# A two-helix minibinder against a Chryseobacterium Orf3-like protein

An aromatic ring marks one end of this site: a phenylalanine in a loop, just beyond a helix lined with hydrophobic side chains. The target is a plasmid pRiA4b Orf3-like domain-containing protein from Chryseobacterium, and the binder has 72 residues. All structures and binding effects here are computed, not measured.

Target: MIEENLIQFKIHILGISPQIFRRFVVSDKTTIEQLHHLIQIIMGWDGYFLHEFHIWGRFYGSSFSNDCEVPLSHFDFKEKDKFTYTYNFYEFWEHELRIERIYPLGSSSHYPKVIAGKRACPIEGIGGAKYYEEAITRQLLWCYDMLQEVAESIEDKKFPDIDFDEVPSWYLHHNSERFDKGRINKALNKLYQKNGDPDFWYTLGDYSEFLAQ

Starting binder: NELFERALELEEKKEELEEKVDEFAEEEEENDGDNSYSKKLLKIVKQFFSRLDNWLDRLRDEAEEKEEEEEE

A model of the two together, with the target as the first chain:
Amino acid sequence: MIEENLIQFKIHILGISPQIFRRFVVSDKTTIEQLHHLIQIIMGWDGYFLHEFHIWGRFYGSSFSNDCEVPLSHFDFKEKDKFTYTYNFYEFWEHELRIERIYPLGSSSHYPKVIAGKRACPIEGIGGAKYYEEAITRQLLWCYDMLQEVAESIEDKKFPDIDFDEVPSWYLHHNSERFDKGRINKALNKLYQKNGDPDFWYTLGDYSEFLAQ
Amino acid sequence: NELFERALELEEKKEELEEKVDEFAEEEEENDGDNSYSKKLLKIVKQFFSRLDNWLDRLRDEAEEKEEEEEE
């Protein structure tokens, strides 16, 4: 029997250009349900909405009673194969996953991990991919207005009085162009360190412990 | 398009805003008492300049992609 393999995926969000993407590596023993959890951590999302995978005409996920414990090795993927992942059926965050490489697990291999990416993943609640650019533009304009108010206060020798509560909190910290590989891999590492506890995967419904830090 | 034109307008104003923010930061440090609000404000302001630069770079990348597509 061939040893356990690693799969390198590229995932990107459909409908956004330039692409928001991540390259990541997982074991082919990873199940479809586990893959969903990994994608949520990689995207920086909370996992509260329904999801589905569409793989060769069959659906897996929250709304389907297919075998969610099916490992990725079951599909006998080849390089360049692809399938879709949709999260949140109100906003429809559609993704394409592409198999880039399949290779044997080595003794020094580290997985799961993100190895590359571009841009920040969108904030949940923006309304979907087609509304994301407008949301970022509104954030930037608010930031510009705030900076102009600070400059005017300084010129008038007045203390700035900025109301940070007038906007959603993500306005203050979201940078649409920043990819933080280290933070994502720290979260994945916490997840992997608990691997080997058979109940571990069933307790991952709340990802806030892994994402907000 | 409209996003590209906004990028050009923001770029023109960036240097003036950076100078004024730096003046504010220097004055607060010199007059420092309890300055937790001023430190929070300075951090946010500097992060916003970084965001402006990244956003402008992305808009330039989009303009270059469209020019390449039109030349085909």

Each mutant carries binder edits and is compared with the template, the best design so far.

## Helix 2 and the hydrophobic face

V45F is predicted to destabilize the complex. The binder's Val45 rests against target Leu147, while the mutant has no reliable pose. A ring may be too bulky for this space.

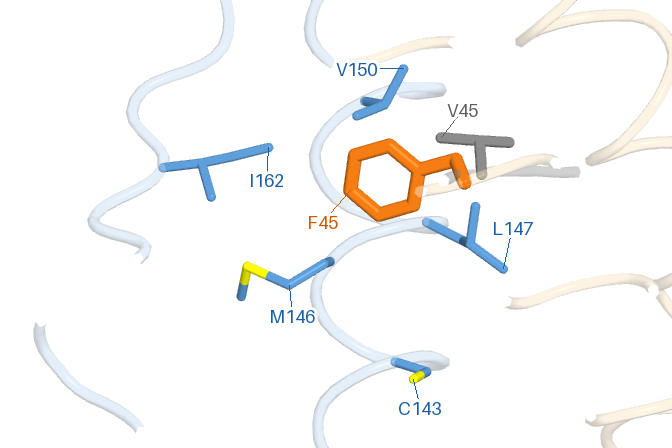
V45F beside target Leu147 and Val150, with the old side chain gray, the new one orange and target residues blue. Each close-up shows one of several predicted models, with close polar atoms joined by dashes; the discussion ignores those that don't recur across predictions.

S38Q gives a poorer predicted binder. The binder's Ser38 only grazes target Phe159, and the mutant cannot be placed with confidence. So faint a contact does not explain the loss.

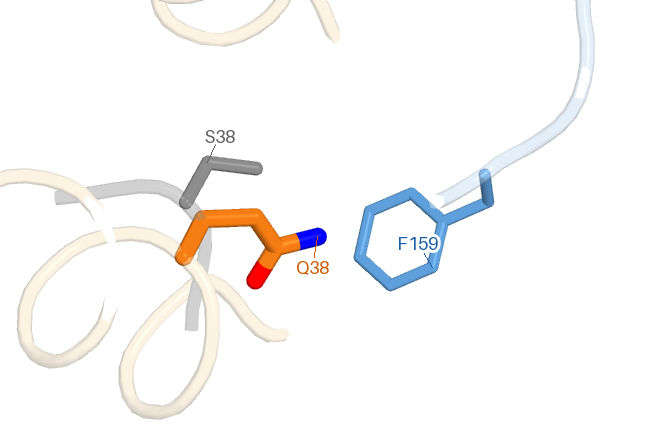
S38Q next to target Phe159.

S50Q+R58K is predicted to be deleterious. Binder Ser50 just brushes target Asn175, whereas Arg58 lies against target Pro18 and Arg119 and forms salt bridges with Glu133 and Glu177. The mutant's pose is uncertain. Lysine keeps the charge but may bridge these acids less well, although either edit could be responsible.

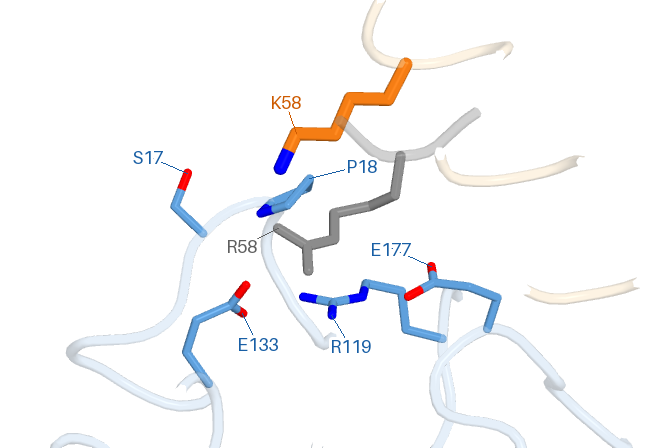
R58K among target Pro18, Arg119, Glu133 and Glu177.

Y37F is predicted to destabilize the complex and leaves no dependable pose. The binder's Tyr37 packs against target Phe159 and Phe164 and hydrogen-bonds to the backbone of Pro160 and Ile162. The edit removes only the hydroxyl, which suggests that this group anchors the binder to the loop.

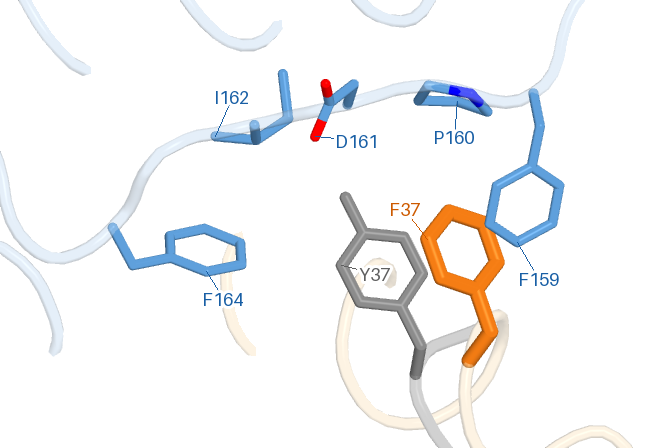
Y37F, laid onto the template's pose, with target Phe159, Pro160, Ile162 and Phe164.

L10D+L17D+W55M yields a poorer predicted binder, again without a trustworthy pose. In the template, Leu10 covers target Tyr144, Leu17 covers Leu147 and Ala151, and Trp55 covers Leu140. Burying carboxylates against this surface is probably costly, but the edits are not tested separately.

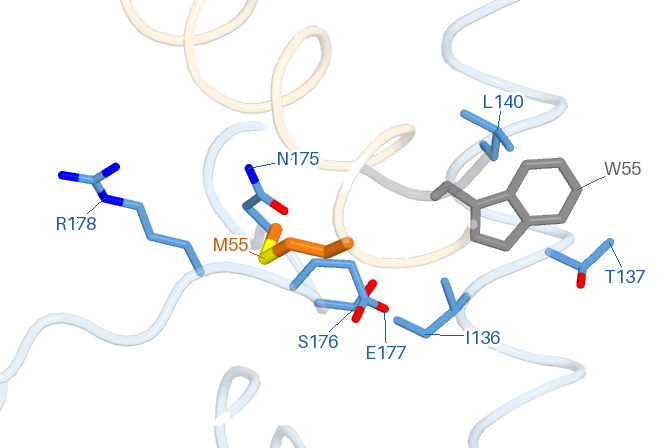
W55M, laid onto the template's pose, near target Leu140.

## The loop around target Asn175

S50D is predicted to be beneficial and becomes the template. Like serine, the aspartate makes only glancing contact with target Asn175. The pose shifts: binder Leu10 reaches target Leu147, while Phe24 leaves target Pro160 and Tyr37 loses its bond to Ile162. These contacts offer no clear reason for the gain.

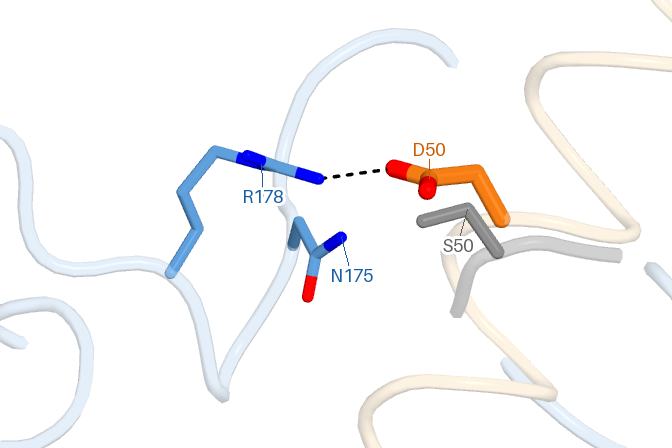
S50D near target Asn175 and Arg178.

R51I is predicted to stabilize the complex and is carried forward. The binder's Arg51 touches target Leu140, Cys143 and Asn175 and hydrogen-bonds to the backbone of Tyr171, Leu172 and His174. Isoleucine gives up those bonds and packs against His174 and Asn175. Binder Gln47 now bonds to the target's Leu172 backbone, Asp50 forms a backbone hydrogen bond with Asn175, and Tyr37 meets Pro160. A compact side chain may avoid burying a charge while letting its neighbors satisfy the loop.

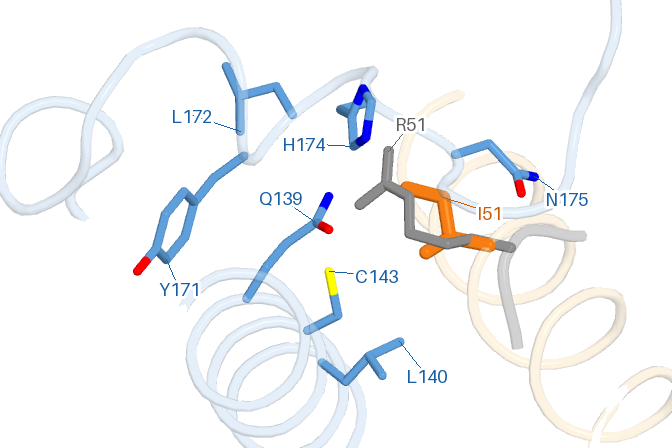
R51I among target Cys143, Leu172, His174 and Asn175.

## Along the target helix

K20Q makes a poorer predicted binder. The binder's Lys20 forms a salt bridge with target Glu155, which uncharged glutamine trades for packing on Ile154. Binder Phe24 also loses target Ile154, and Tyr37 loses Pro160. A positive charge seems useful at this acidic edge.

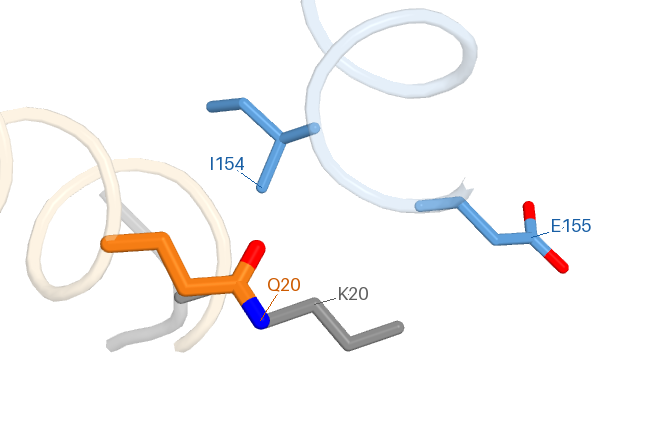
K20Q beside target Ile154 and Glu155.

L41I is predicted to be neutral and is not kept. Binder Leu41 spans target Val150 and Pro160, but isoleucine reaches only Val150. Binder Lys20 gains target Ile154 as Tyr37 loses Pro160. Either aliphatic shape appears acceptable.

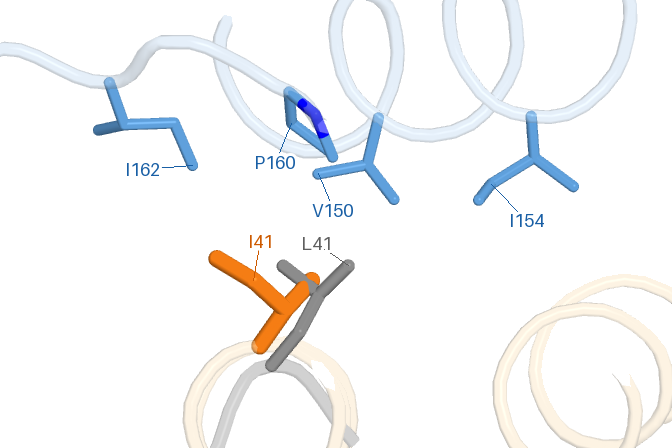
L41I with target Val150 and Pro160.

L17V+K40R+F48A is a better predicted binder and takes over as the template. Val17 keeps leucine's contact with target Ala151, and Arg40 reaches target Phe164, where lysine in the template has no steady partner. Binder Phe48 lies against target Trp142, Cys143, Met146, Leu147 and Leu172, of which alanine retains Cys143 and Leu147.

Elsewhere, binder Leu3 gains target Tyr144, Tyr37 trades Pro160 packing for its bond to Ile162, and Leu41 leaves Val150. Lys20 exchanges its salt bridge for Ile154 packing, so that particular pairing is apparently dispensable. Removing the ring may let the helices settle differently, but no single edit can be credited.

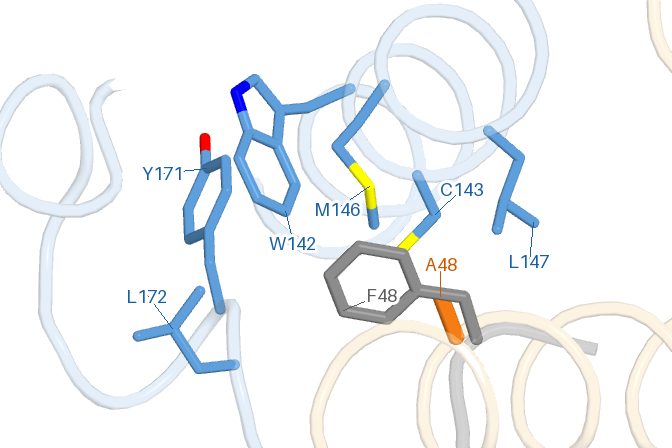
F48A facing target Trp142, Cys143, Met146, Leu147 and Leu172.

## The ends of helix 1

L3F has a neutral predicted effect, so the template stands. The binder's Leu3 touches target Leu140, Leu141 and Tyr144. Phenylalanine misses Leu140, and binder Ile51 loses its contact with target Cys143. The larger hydrophobe seems to add nothing.

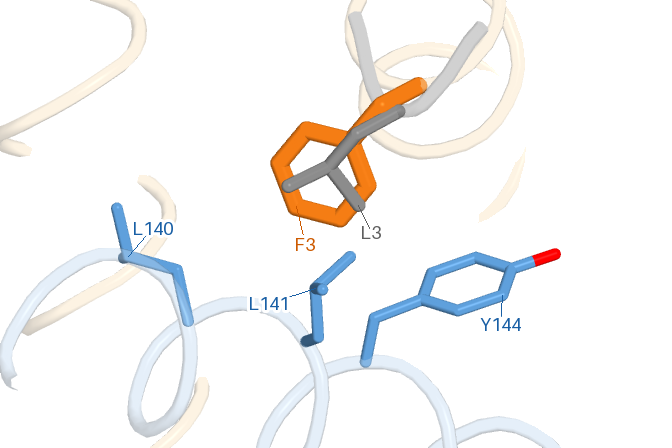
L3F against target Leu140, Leu141 and Tyr144.

K14R+F24Y is predicted to stabilize the complex, and both edits are kept. Binder position 14 has no lasting target contact with either side chain. Tyr24 preserves phenylalanine's packing on target Phe159, adds Pro160 and hydrogen-bonds to the Lys158 backbone. The new hydroxyl is the likelier cause, though it is not tested alone.

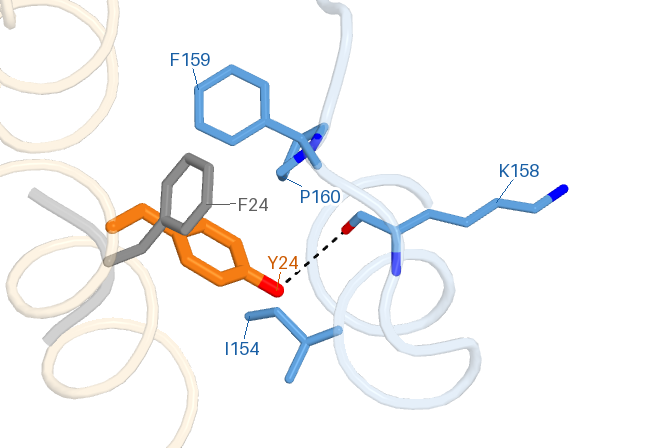
F24Y beside target Lys158, Phe159 and Pro160.

## The Phe159 loop and the length of helix 2

L10H+Y37F+D50Y is predicted to be deleterious. His10 keeps leucine's contacts with target Tyr144 and Leu147, and Tyr50 swaps the backbone bond with target Asn175 for a hydrogen bond to Arg178. Phe37 loses tyrosine's hold on target Phe159, Phe164 and Ile162 and only skims Pro160.

The start of helix 1 gains contacts, including a salt bridge from binder Arg6 to target Asp145. Farther along, binder Lys13, Val17 and Tyr24 lose their links to target Glu155, Ile154 and Lys158, respectively. The result agrees with Y37F alone, though the other edits may contribute.

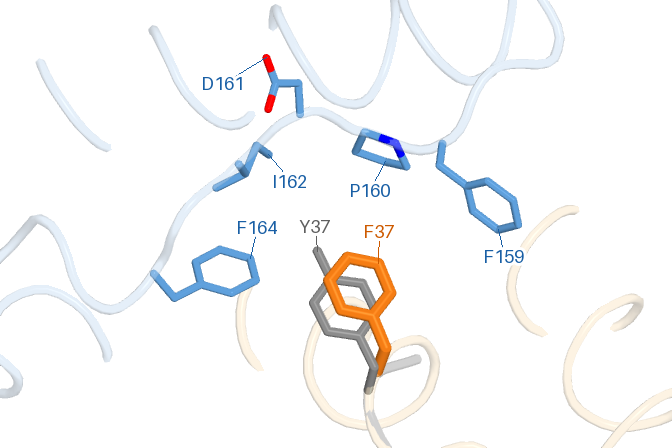
Y37F with target Phe159, Pro160, Ile162 and Phe164.

V45M+E62M is predicted to be neutral and is set aside. Met45 keeps valine's contact with target Leu147 and adds Val150, while Met62 loses glutamate's faint touch on target Pro18. Binder Leu10, Gln47 and Ile51 gain contacts as Leu3 and Glu28 lose some. Flexible methionine may fit where a rigid ring does not.

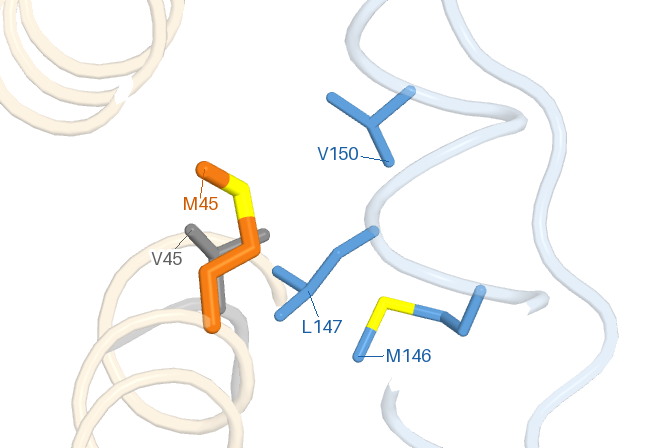
V45M near target Met146, Leu147 and Val150.

Y37M+F49I+E62L is a much poorer predicted binder. Ile49 still meets target Leu147, as phenylalanine does, and Leu62 makes fuller contact with target Pro18. Met37 keeps target Phe159 but loses Phe164 and the bond to Ile162. Despite some new packing elsewhere, binder Leu3, Lys13 and Val17 let go of target Tyr144, Glu155 and Ile154, respectively. Losing the tyrosine is a plausible cause, but it is not isolated here.

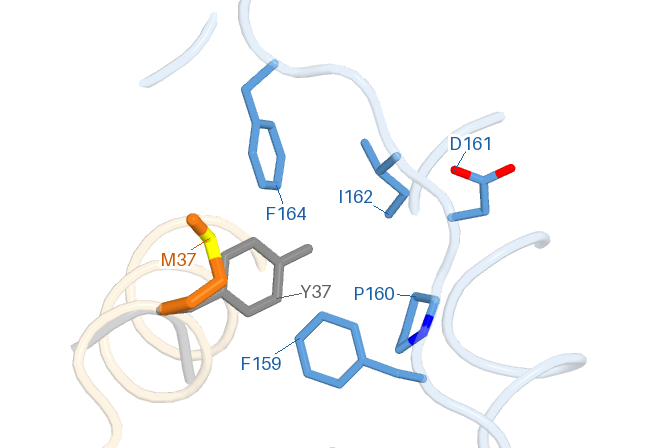
Y37M with target Phe159, Ile162 and Phe164.

## What the target wants

The best design carries K14R+L17V+F24Y+K40R+F48A+S50D+R51I. It is a far better predicted binder than the start, with a confidently modelled interface.

Final binder: NELFERALELEEKREEVEEKVDEYAEEEEENDGDNSYSKRLLKIVKQAFDILDNWLDRLRDEAEEKEEEEEE

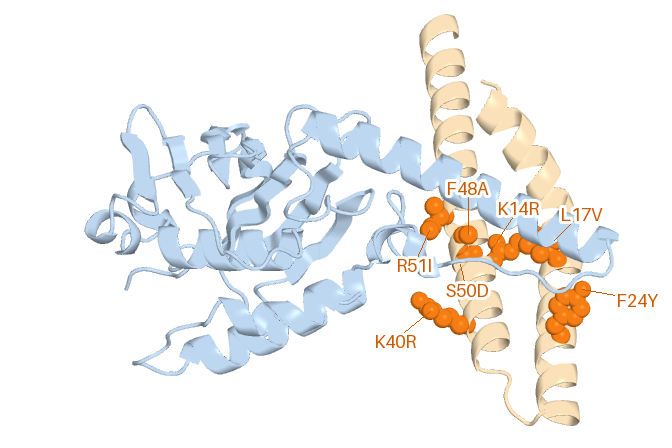
The final complex, with the target pale blue, the binder pale orange and side chains that differ from the start as orange spheres.

The predictions favor tyrosines at binder positions 24 and 37, which pack on target Phe159 and hydrogen-bond to the loop's backbone. The evidence is firmest for Tyr37, since every mutant lacking it is a poorer predicted binder.

Along the target helix from Leu140 to Ile154, they favor hydrophobic side chains at binder positions 3, 10, 17, 41, 45, 49, 52 and 55, with alanine sufficient at 48. Binder Arg40 and Ile44 cover target Phe164. At the Asn175 loop, the preferred pair is binder Asp50 and a compact, nonpolar Ile51. Positive charges suit the margins, with binder Lys13 and Lys20 near target Glu155 and Arg58 against Glu177.

The predictions argue against losing the Tyr37 hydroxyl, placing phenylalanine at 45 or glutamine at 20 or 38, and, less certainly, putting acids on the hydrophobic face.